# Minibinder replacements against an Aeromonas prolyl oligopeptidase family serine peptidase

The binder covers an exposed β-strand of the target, along with the helices and loops on either side of it. The target is a prolyl oligopeptidase family serine peptidase from Aeromonas, and the sequence used here may be a single domain of it. The binder is an 87-residue minibinder.

Target sequence: MGNQEKVKSPLLIIQGGMDTSVSPQKTDKMMQRLKALGKSNIEYRRYEALDHGLKNSDGKSQRKEVVNDINMWLKSKLSNPNQ

Starting design: MSELLKYLMENAVFFVLNPLDEEMAELIAKTLGLELVHIFELKGNTYFLMRSKDGNIYVFADSKDPEEVEESELEIIEEVVKALENQ

Computed backbone of the complex, before any changes:
Amino acid sequence: MGNQEKVKSPLLIIQGGMDTSVSPQKTDKMMQRLKALGKSNIEYRRYEALDHGLKNSDGKSQRKEVVNDINMWLKSKLSNPNQ
Amino acid sequence: MSELLKYLMENAVFFVLNPLDEEMAELIAKTLGLELVHIFELKGNTYFLMRSKDGNIYVFADSKDPEEVEESELEIIEEVVKALENQ
Repeated sequence: MGNQEKVKSPLLIIQGGMDTSVSPQKTDKMMQRLKALGKSNIEYRRYEALDHGLKNSDGKSQRKEVVNDINMWLKSKLSNPNQ
Repeated sequence: MSELLKYLMENAVFFVLNPLDEEMAELIAKTLGLELVHIFELKGNTYFLMRSKDGNIYVFADSKDPEEVEESELEIIEEVVKALENQ
């Protein structure tokens, strides 16, 4: 039996704050539990004004903005951002 | 476990979004410069396997249960290994 601890890959979770299909409160509680367990591989991005389809209150898609945020996050994980 | 499996356990990057339909997956791939390699289902979640030009592996999960995705990492990466070995 191996005695080495598992190495966990980075995980980014995206949640709309106005999402009625996946409860933001449930996701918040899950993140609190994972933090209490010491999970350091998980980052959580809550978009307060976006619904399940990542649309804002005007019904306009913010998918491009969310994908751009993913890109920026990924770049920061792979290298230091230029300043 | 295999060396590829060990490498991916340390180096693959996971994302959870819901919904993640094919239009959103295409936008992600185009914007990030990734190739969509494979789509598979596991335990009711859908996974989009993407690969960079440098060979880095990114897995985008369409899932209502991010904790399940986190807990299923090994099973997900086993499917990724199968997909990459069948190329």

Every structure and outcome below reflects a computed view of the interface, and none comes from a laboratory measurement.

At the start, the binder's first strand pairs with the target backbone from Pro10 to Ile14. Its second helix lies against target Arg63 and Val67, and its third helix faces target Leu11, Met30 and Ile42. Each round applies one or more replacements to the best design so far.

## Round 1: M24D

Binder Met24, in the second helix, rests against target Arg63 and Val67. The predicted consequence of M24D is greatly weakened binding, and Met24 stays.

The variant cannot be placed on the target with confidence, so its contacts are unknown. Aspartate could in principle pair with arginine, but the likelier effect is a lost hydrophobic contact and a charge left beside target Val67.

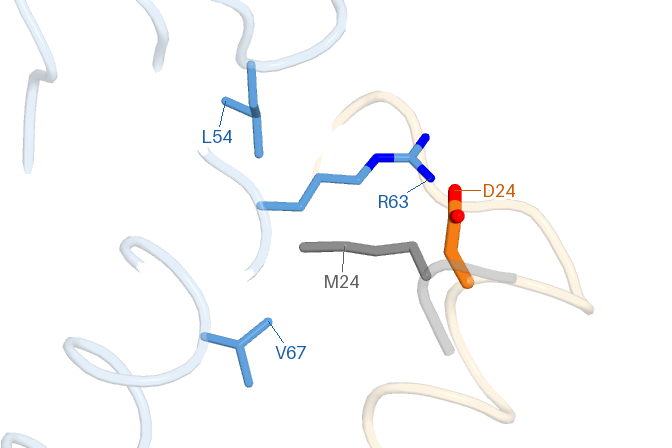
M24D laid onto the earlier design's pose, with the old side chain gray, the new one orange, and target Leu54, Arg63 and Val67 blue. Here and below, any dashes link polar atoms that lie close in one sampled model; the discussion ignores those that don't recur across predictions.

## Round 2: A12S, E67I and E70Q

Binder Ala12, in a loop, makes a backbone hydrogen bond to target Ser9. In the third helix, Glu67 touches target Met30 and forms a salt bridge with Arg33, while Glu70 touches target Leu11 and Ile42 and pairs with Lys39. The variant is predicted to associate less readily than the best design so far and is dropped.

Ser12 keeps the hydrogen bond, and Ile67 meets target Met30 and Leu34. Gln70 only grazes target Leu11 and Lys39, and binder Val13 loses target Leu74. The lost salt bridges or thinner packing may be responsible, but this round cannot separate them.

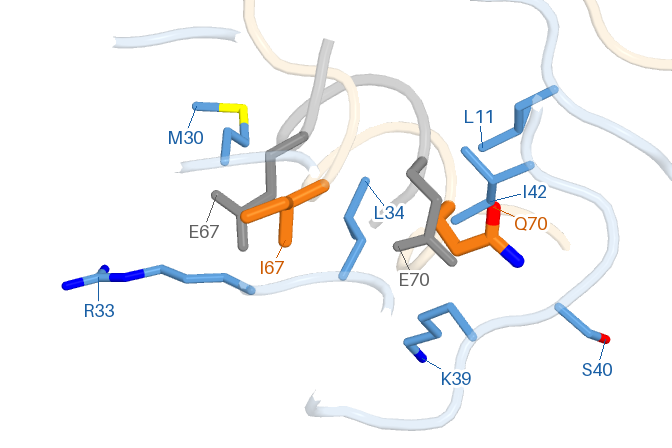
E70Q and E67I with target Leu11, Met30, Arg33, Leu34, Lys39 and Ile42.

## Round 3: P66A, E67R and E70R

Binder Pro66 sits against target Ile13 and Met30, in the same helix as the glutamates that pair with target Arg33 and Lys39. Taken as a whole, this variant may well bind less tightly than the best design so far, according to the prediction, and it is set aside.

Ala66 retains only target Ile13, Arg67 lies close to the like charge of target Arg33, and Arg70 hardly reaches target Leu11. Binder Glu23 gains a salt bridge with target Arg63 as other contacts rearrange. Repulsion and reduced packing along the third helix probably outweigh the gains.

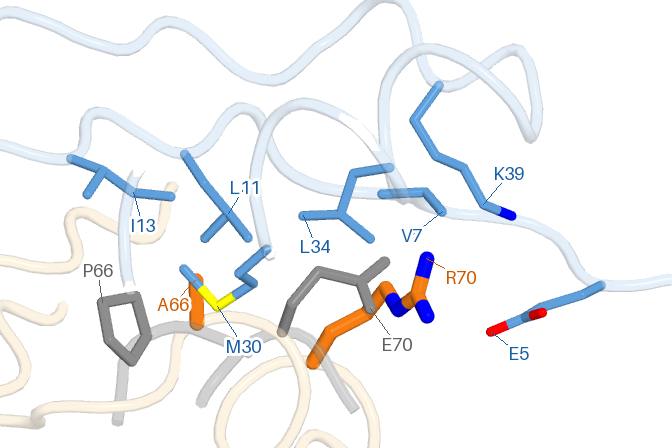
E70R and P66A with target Leu11, Ile13, Met30 and Lys39.

## Round 4: E67I

This time the only residue replaced is binder Glu67, which contacts target Met30 and Arg33. Carrying E67I, the binder forms a modelled interaction that roughly matches that of the best design so far, so Glu67 remains.

Ile67 gives up the salt bridge and lies against target Met30 and Leu34, apparently an even trade. This suggests that the loss in round 2 involves A12S, E70Q or the combination.

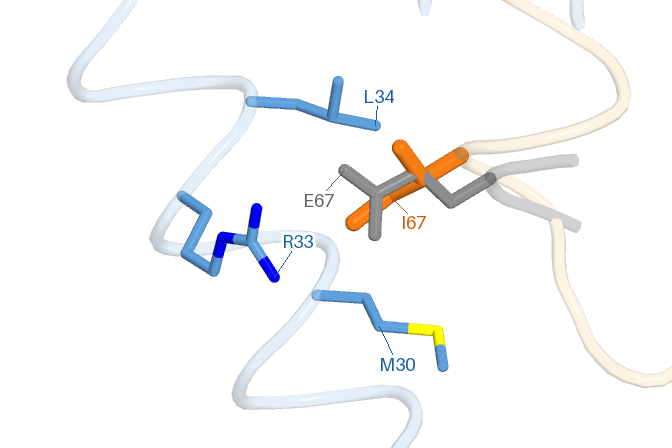
E67I with target Met30, Arg33 and Leu34.

## Round 5: D21S

Binder Asp21, in the loop after the first strand, forms a salt bridge with target Arg63. When it comes to D21S, predicted binding gets worse, and the aspartate is retained.

Ser21 has no stable contact with the target. The charge pair probably matters here, and serine offers no packing to compensate for its loss.

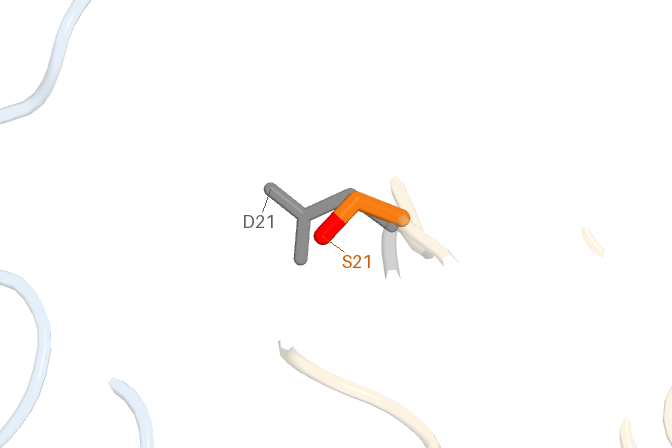
D21S, with the old binder laid onto the new pose.

## Round 6: L17Y, E67Y and E70D

Binder Leu17, in the first strand, touches target Ile14. Glu67 contacts target Met30 and Arg33, and Glu70 contacts target Leu11, Ile42 and Lys39. The complex bearing these replacements is predicted to be looser than with the best design so far, and none is kept.

The binder shifts on the target. Tyr17 touches target Leu11 and pairs with the backbone of Leu12 and Ile14, Tyr67 meets target Thr27 and Met30, and Asp70 only brushes target Asn3. Altered strand pairing and the lost contacts at position 70 are both plausible causes.

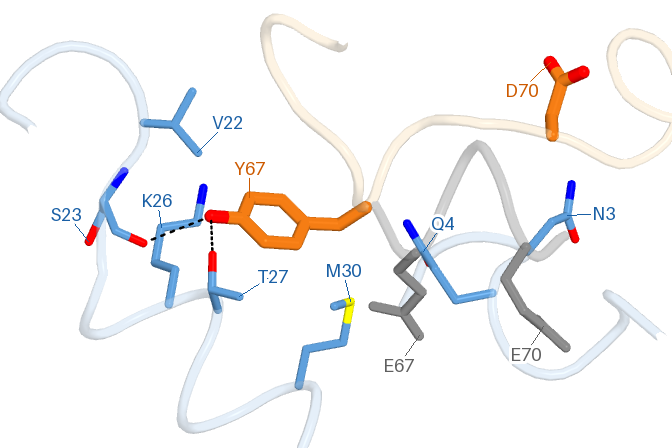
E67Y and E70D with target Asn3, Gln4, Thr27 and Met30.

## Round 7: L8R

Binder Leu8, in the first helix, makes only glancing contact with target Ser9. The computed consequence of L8R is weakened binding, so Leu8 stays.

Arg8 finds no lasting partner, and the pose moves. Binder Phe14, Val16 and Lys64 lose their packing against target Leu11, Ile13 and Val22 respectively, although binder Glu23 pairs with target Arg63. The leucine may help indirectly, by holding the binder in a shape that fits.

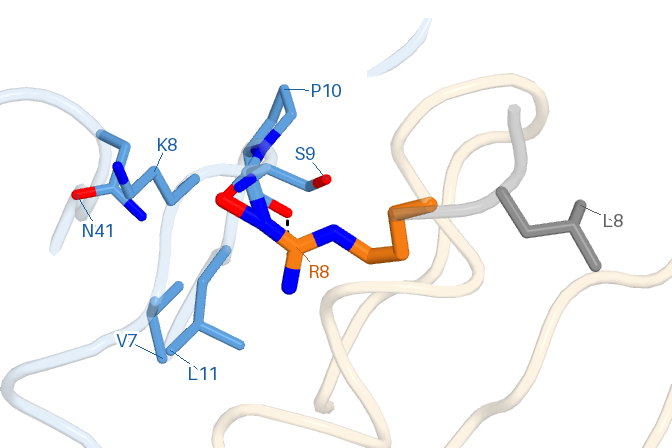
L8R with target Val7, Lys8, Ser9, Pro10 and Leu11.

## Round 8: M24R and F60Y

Binder Met24 lies against target Arg63 and Val67, while Phe60, in the fourth strand, just reaches target Ile70. The variant is expected to associate far less readily than the best design so far and is discarded.

No reliable pose emerges. Arginine would bring a positive charge near target Arg63, and together with round 1 this suggests that position 24 tolerates charge poorly. A contribution from F60Y cannot be excluded.

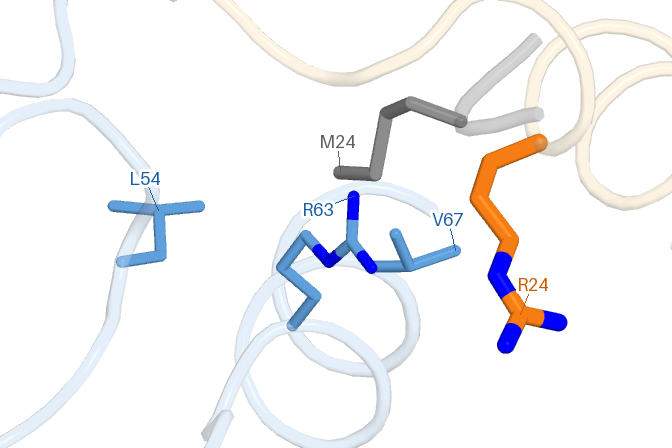
M24R with target Leu54, Arg63 and Val67.

## Round 9: L17F, M24F and E70V

Binder Leu17 touches target Ile14, Met24 touches target Arg63 and Val67, and Glu70 contacts target Leu11, Ile42 and Lys39. Taken together, these replacements are predicted to make binding much tighter than in the best design so far. All three are carried forward.

Phe17 keeps target Ile14, and Phe24 adds target Leu54 to the methionine's contacts. Val70 loses the salt bridge but nestles among target Leu11, Leu34 and Ile42, with a backbone hydrogen bond to Gln4. Among other changes, binder Met9 gains backbone pairing with target Lys8, and binder Glu73 loses its hydrogen bond to target Ser9. Fuller hydrophobic packing on both sides of the paired strands is the likely explanation, though no single replacement can be credited.

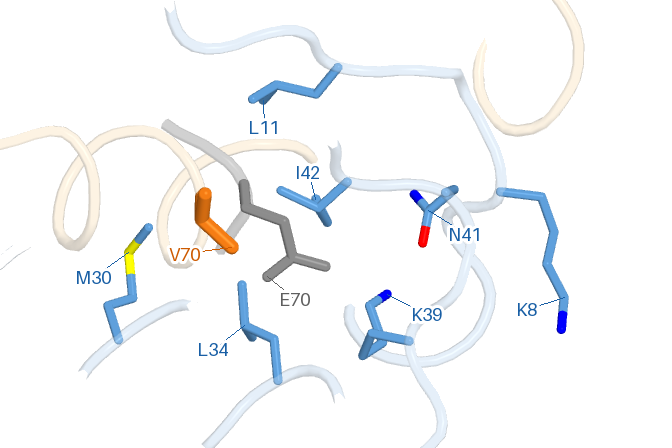
E70V with target Leu11, Leu34, Lys39 and Ile42.

## Round 10: Y58F

Binder Tyr58, in the fourth strand, leans on target Leu74. Carrying Y58F, the binder forms an interaction predicted to be about as strong as that of the best design so far, and the replacement is not adopted.

Phe58 makes the same contact, which suggests that the tyrosine hydroxyl contributes little.

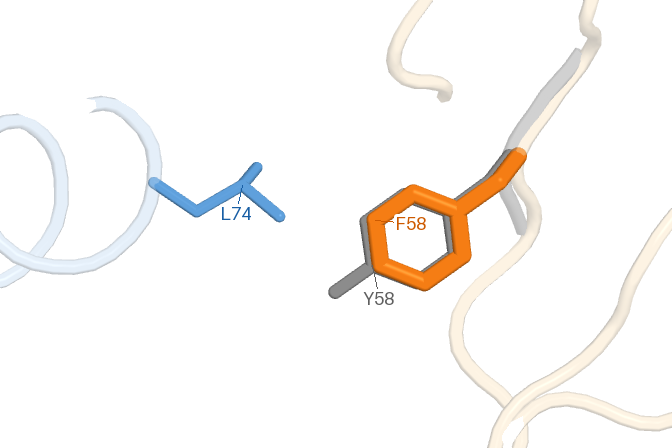
Y58F with target Leu74.

## Round 11: Y58R

The same binder tyrosine, beside target Leu74, now becomes arginine. With Y58R, modelled binding gets better, and this variant becomes the best design so far.

Arg58 still touches target Leu74, presumably through the aliphatic part of its side chain, so an aromatic ring seems unnecessary here. That contact does not explain the gain.

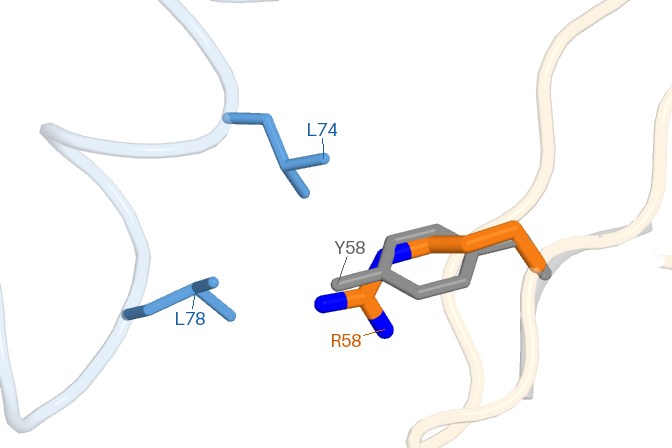
Y58R with target Leu74 and Leu78.

## Round 12: F15M

Binder Phe15 projects from the first strand into a hydrophobic patch formed by target Leu12, Ile70, Trp73 and Leu74. The computed complex with F15M is likely looser than with the best design so far, so Phe15 remains.

Met15 reaches the same residues, but binder Phe17 loses a contact it has by now with target Leu54, and binder Thr31 loses one with target Lys64. A flexible methionine may fill the patch less snugly than a flat ring.

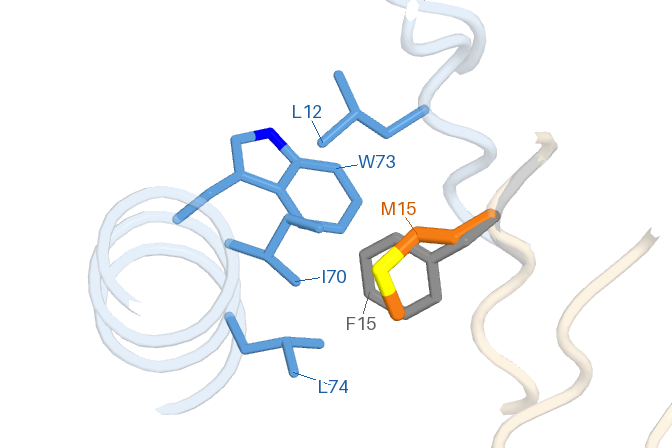
F15M with target Leu12, Ile70, Trp73 and Leu74.

## Round 13: F15W

Binder Phe15, in that same patch, is exchanged for a larger aromatic residue. The predicted consequence of F15W is sharply weakened binding, and phenylalanine is again retained.

Trp15 touches target Leu12, Ile70 and Leu74 but not Trp73, and binder Thr31 loses target Lys64. Considered alongside F15M, this suggests that the patch selects for size and shape as well as hydrophobicity.

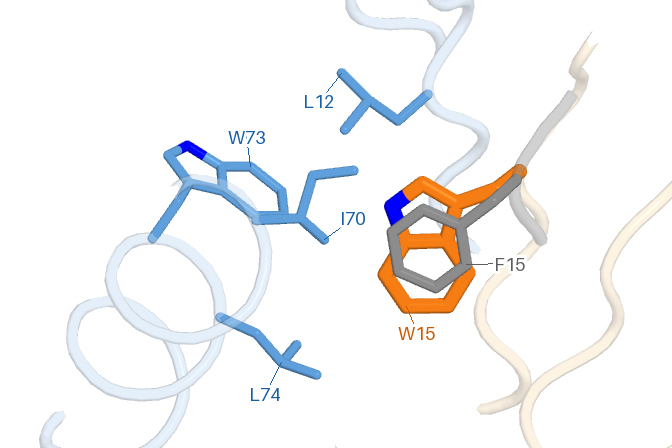
F15W with target Leu12, Ile70, Trp73 and Leu74.

## Round 14: F14V, V70R and L74I

Binder Phe14 lies against target Ser9 and Leu11 and pairs with the backbone of Pro10 and Leu12. Binder Val70 sits among target Leu11, Leu34 and Ile42, and the binder's own Leu74 contacts target Asn3 and Gln4. This variant is computed to associate much less readily than the best design so far and is dropped.

Val14 keeps the backbone pairing and target Leu11 but loses Ser9. Arg70 hydrogen-bonds to the backbone of target Ser9 and Ser40 while losing Leu34 and Gln4. Ile74 has no persistent contact, and binder Ile77 loses target Val7. A poorer hold on the target's N-terminal segment may contribute, but the replacements are not tested separately.

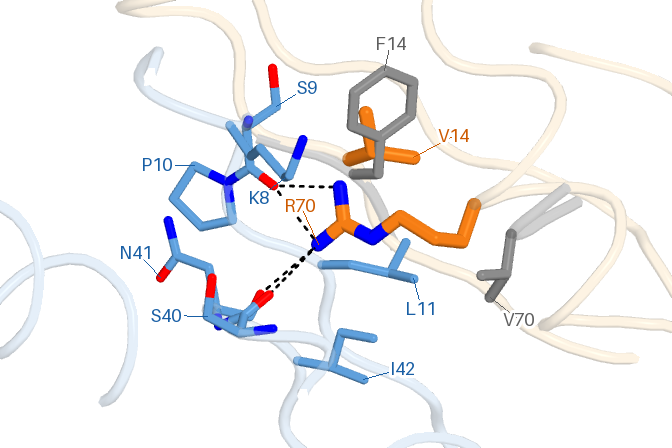
V70R and F14V with target Ser9, Pro10, Leu11, Ser40 and Ile42.

## Round 15: T31G and F60A

Binder Thr31, in the second helix, touches target Lys64 and Val67, and Phe60 skims target Ile70. Taken as a pair, the replacements are expected to give less tight binding than the best design so far, and neither is kept.

Gly31 only grazes target Val67 and Asn71, and Ala60 makes no consistent contact. Other contacts rearrange, with binder Phe17 losing target Leu54. Glycine may destabilize the helix, and removing the ring may leave a cavity within the binder.

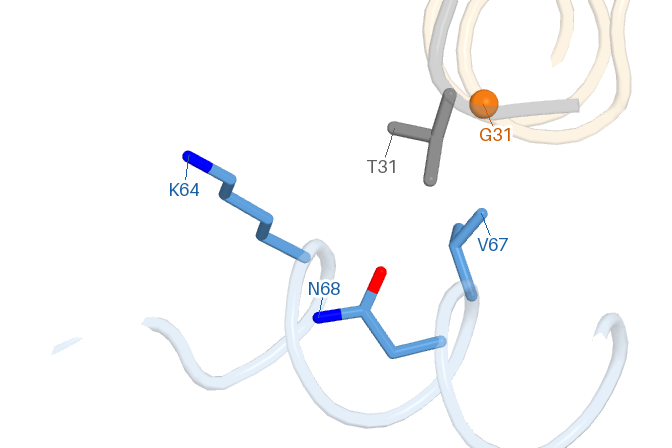
T31G with target Lys64, Val67 and Asn68.

## Round 16: P19K and E73Q

Binder Pro19, in a loop, rests on target His52, while Glu73, in the third helix, touches target Val7 and Leu11. Carrying both replacements, the binder forms a stronger predicted interaction than the best design so far, and both are carried forward.

Lys19 and Gln73 preserve those contacts, and Gln73 adds a hydrogen bond to the backbone of target Ser9. Binder Phe15 gains target Ile14, Asn18 trades target His52 for Gln15, and Thr31 loses target Lys64. Unlike charged glutamate, glutamine can donate a side-chain hydrogen bond, which may help, though the change in the loop could also account for the gain.

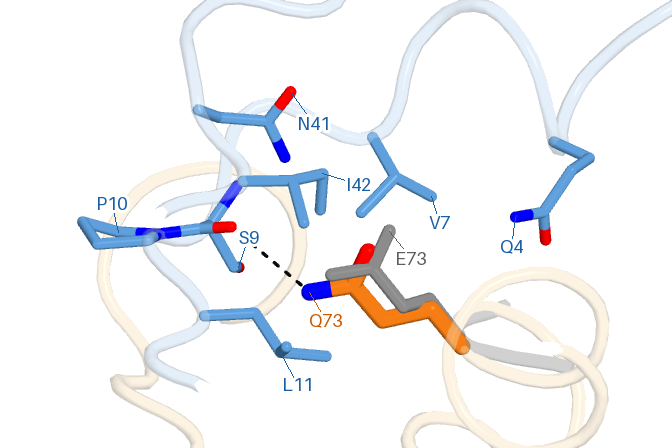
E73Q with target Val7, Ser9, Pro10 and Leu11.

## Round 17: M9Q

Binder Met9, in the first helix, lies against target Lys6 and Val7, and its backbone hydrogen-bonds to target Lys8 and Ser9. The modelled complex bearing M9Q is likely about as tight as with the best design so far, so Met9 stays.

Gln9 keeps the backbone bonds but loses the packing, and binder Val70 and Leu74 lose contact with target Gln4. Position 9 seems to contribute mainly through its backbone.

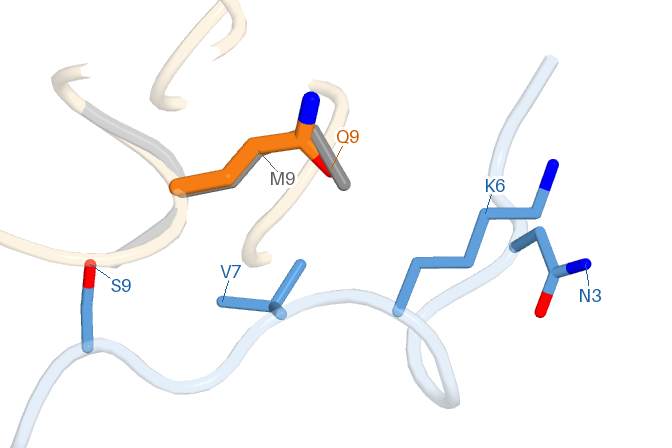
M9Q with target Asn3, Lys6, Val7 and Ser9.

## The design carrying L17F, P19K, M24F, Y58R, E70V and E73Q

The best design overall is the one from round 16. It is predicted to bind far better than the starting design, and its interface is modelled with confidence.

Final design: MSELLKYLMENAVFFVFNKLDEEFAELIAKTLGLELVHIFELKGNTYFLMRSKDGNIRVFADSKDPEEVVESQLEIIEEVVKALENQ

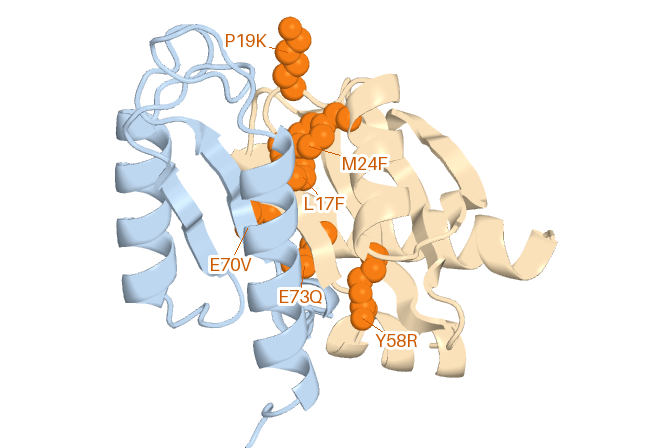
The whole final complex, with the target pale blue, the binder pale orange, and the side chains that differ from the start as orange spheres.

## What this target wants from a binder

The predictions favor a binder strand, at positions 13 to 17, that pairs with the target backbone and presents hydrophobic side chains on both faces. Phenylalanine is preferred at binder position 15, against target Leu12, Ile70, Trp73 and Leu74. The favored packing combines binder Phe17 and Phe24, near target Leu54, with binder Val70 among target Leu11, Leu34 and Ile42.

Around this core, the predictions favor binder Asp21 opposite target Arg63, arginine at position 58, and Lys19 together with Gln73, whose side chain bonds to the target backbone. Binder position 9 tolerates glutamine, and position 67 tolerates isoleucine in the starting design.

They disfavor charge at binder position 24, methionine or tryptophan at 15, serine at 21 and arginine at 8. Arginine at 67 or 70, trimmed side chains at 31 and 60, and loss of contact with the target's N-terminal segment at 74 also appear in variants predicted to bind less well, although that evidence comes only from combined replacements.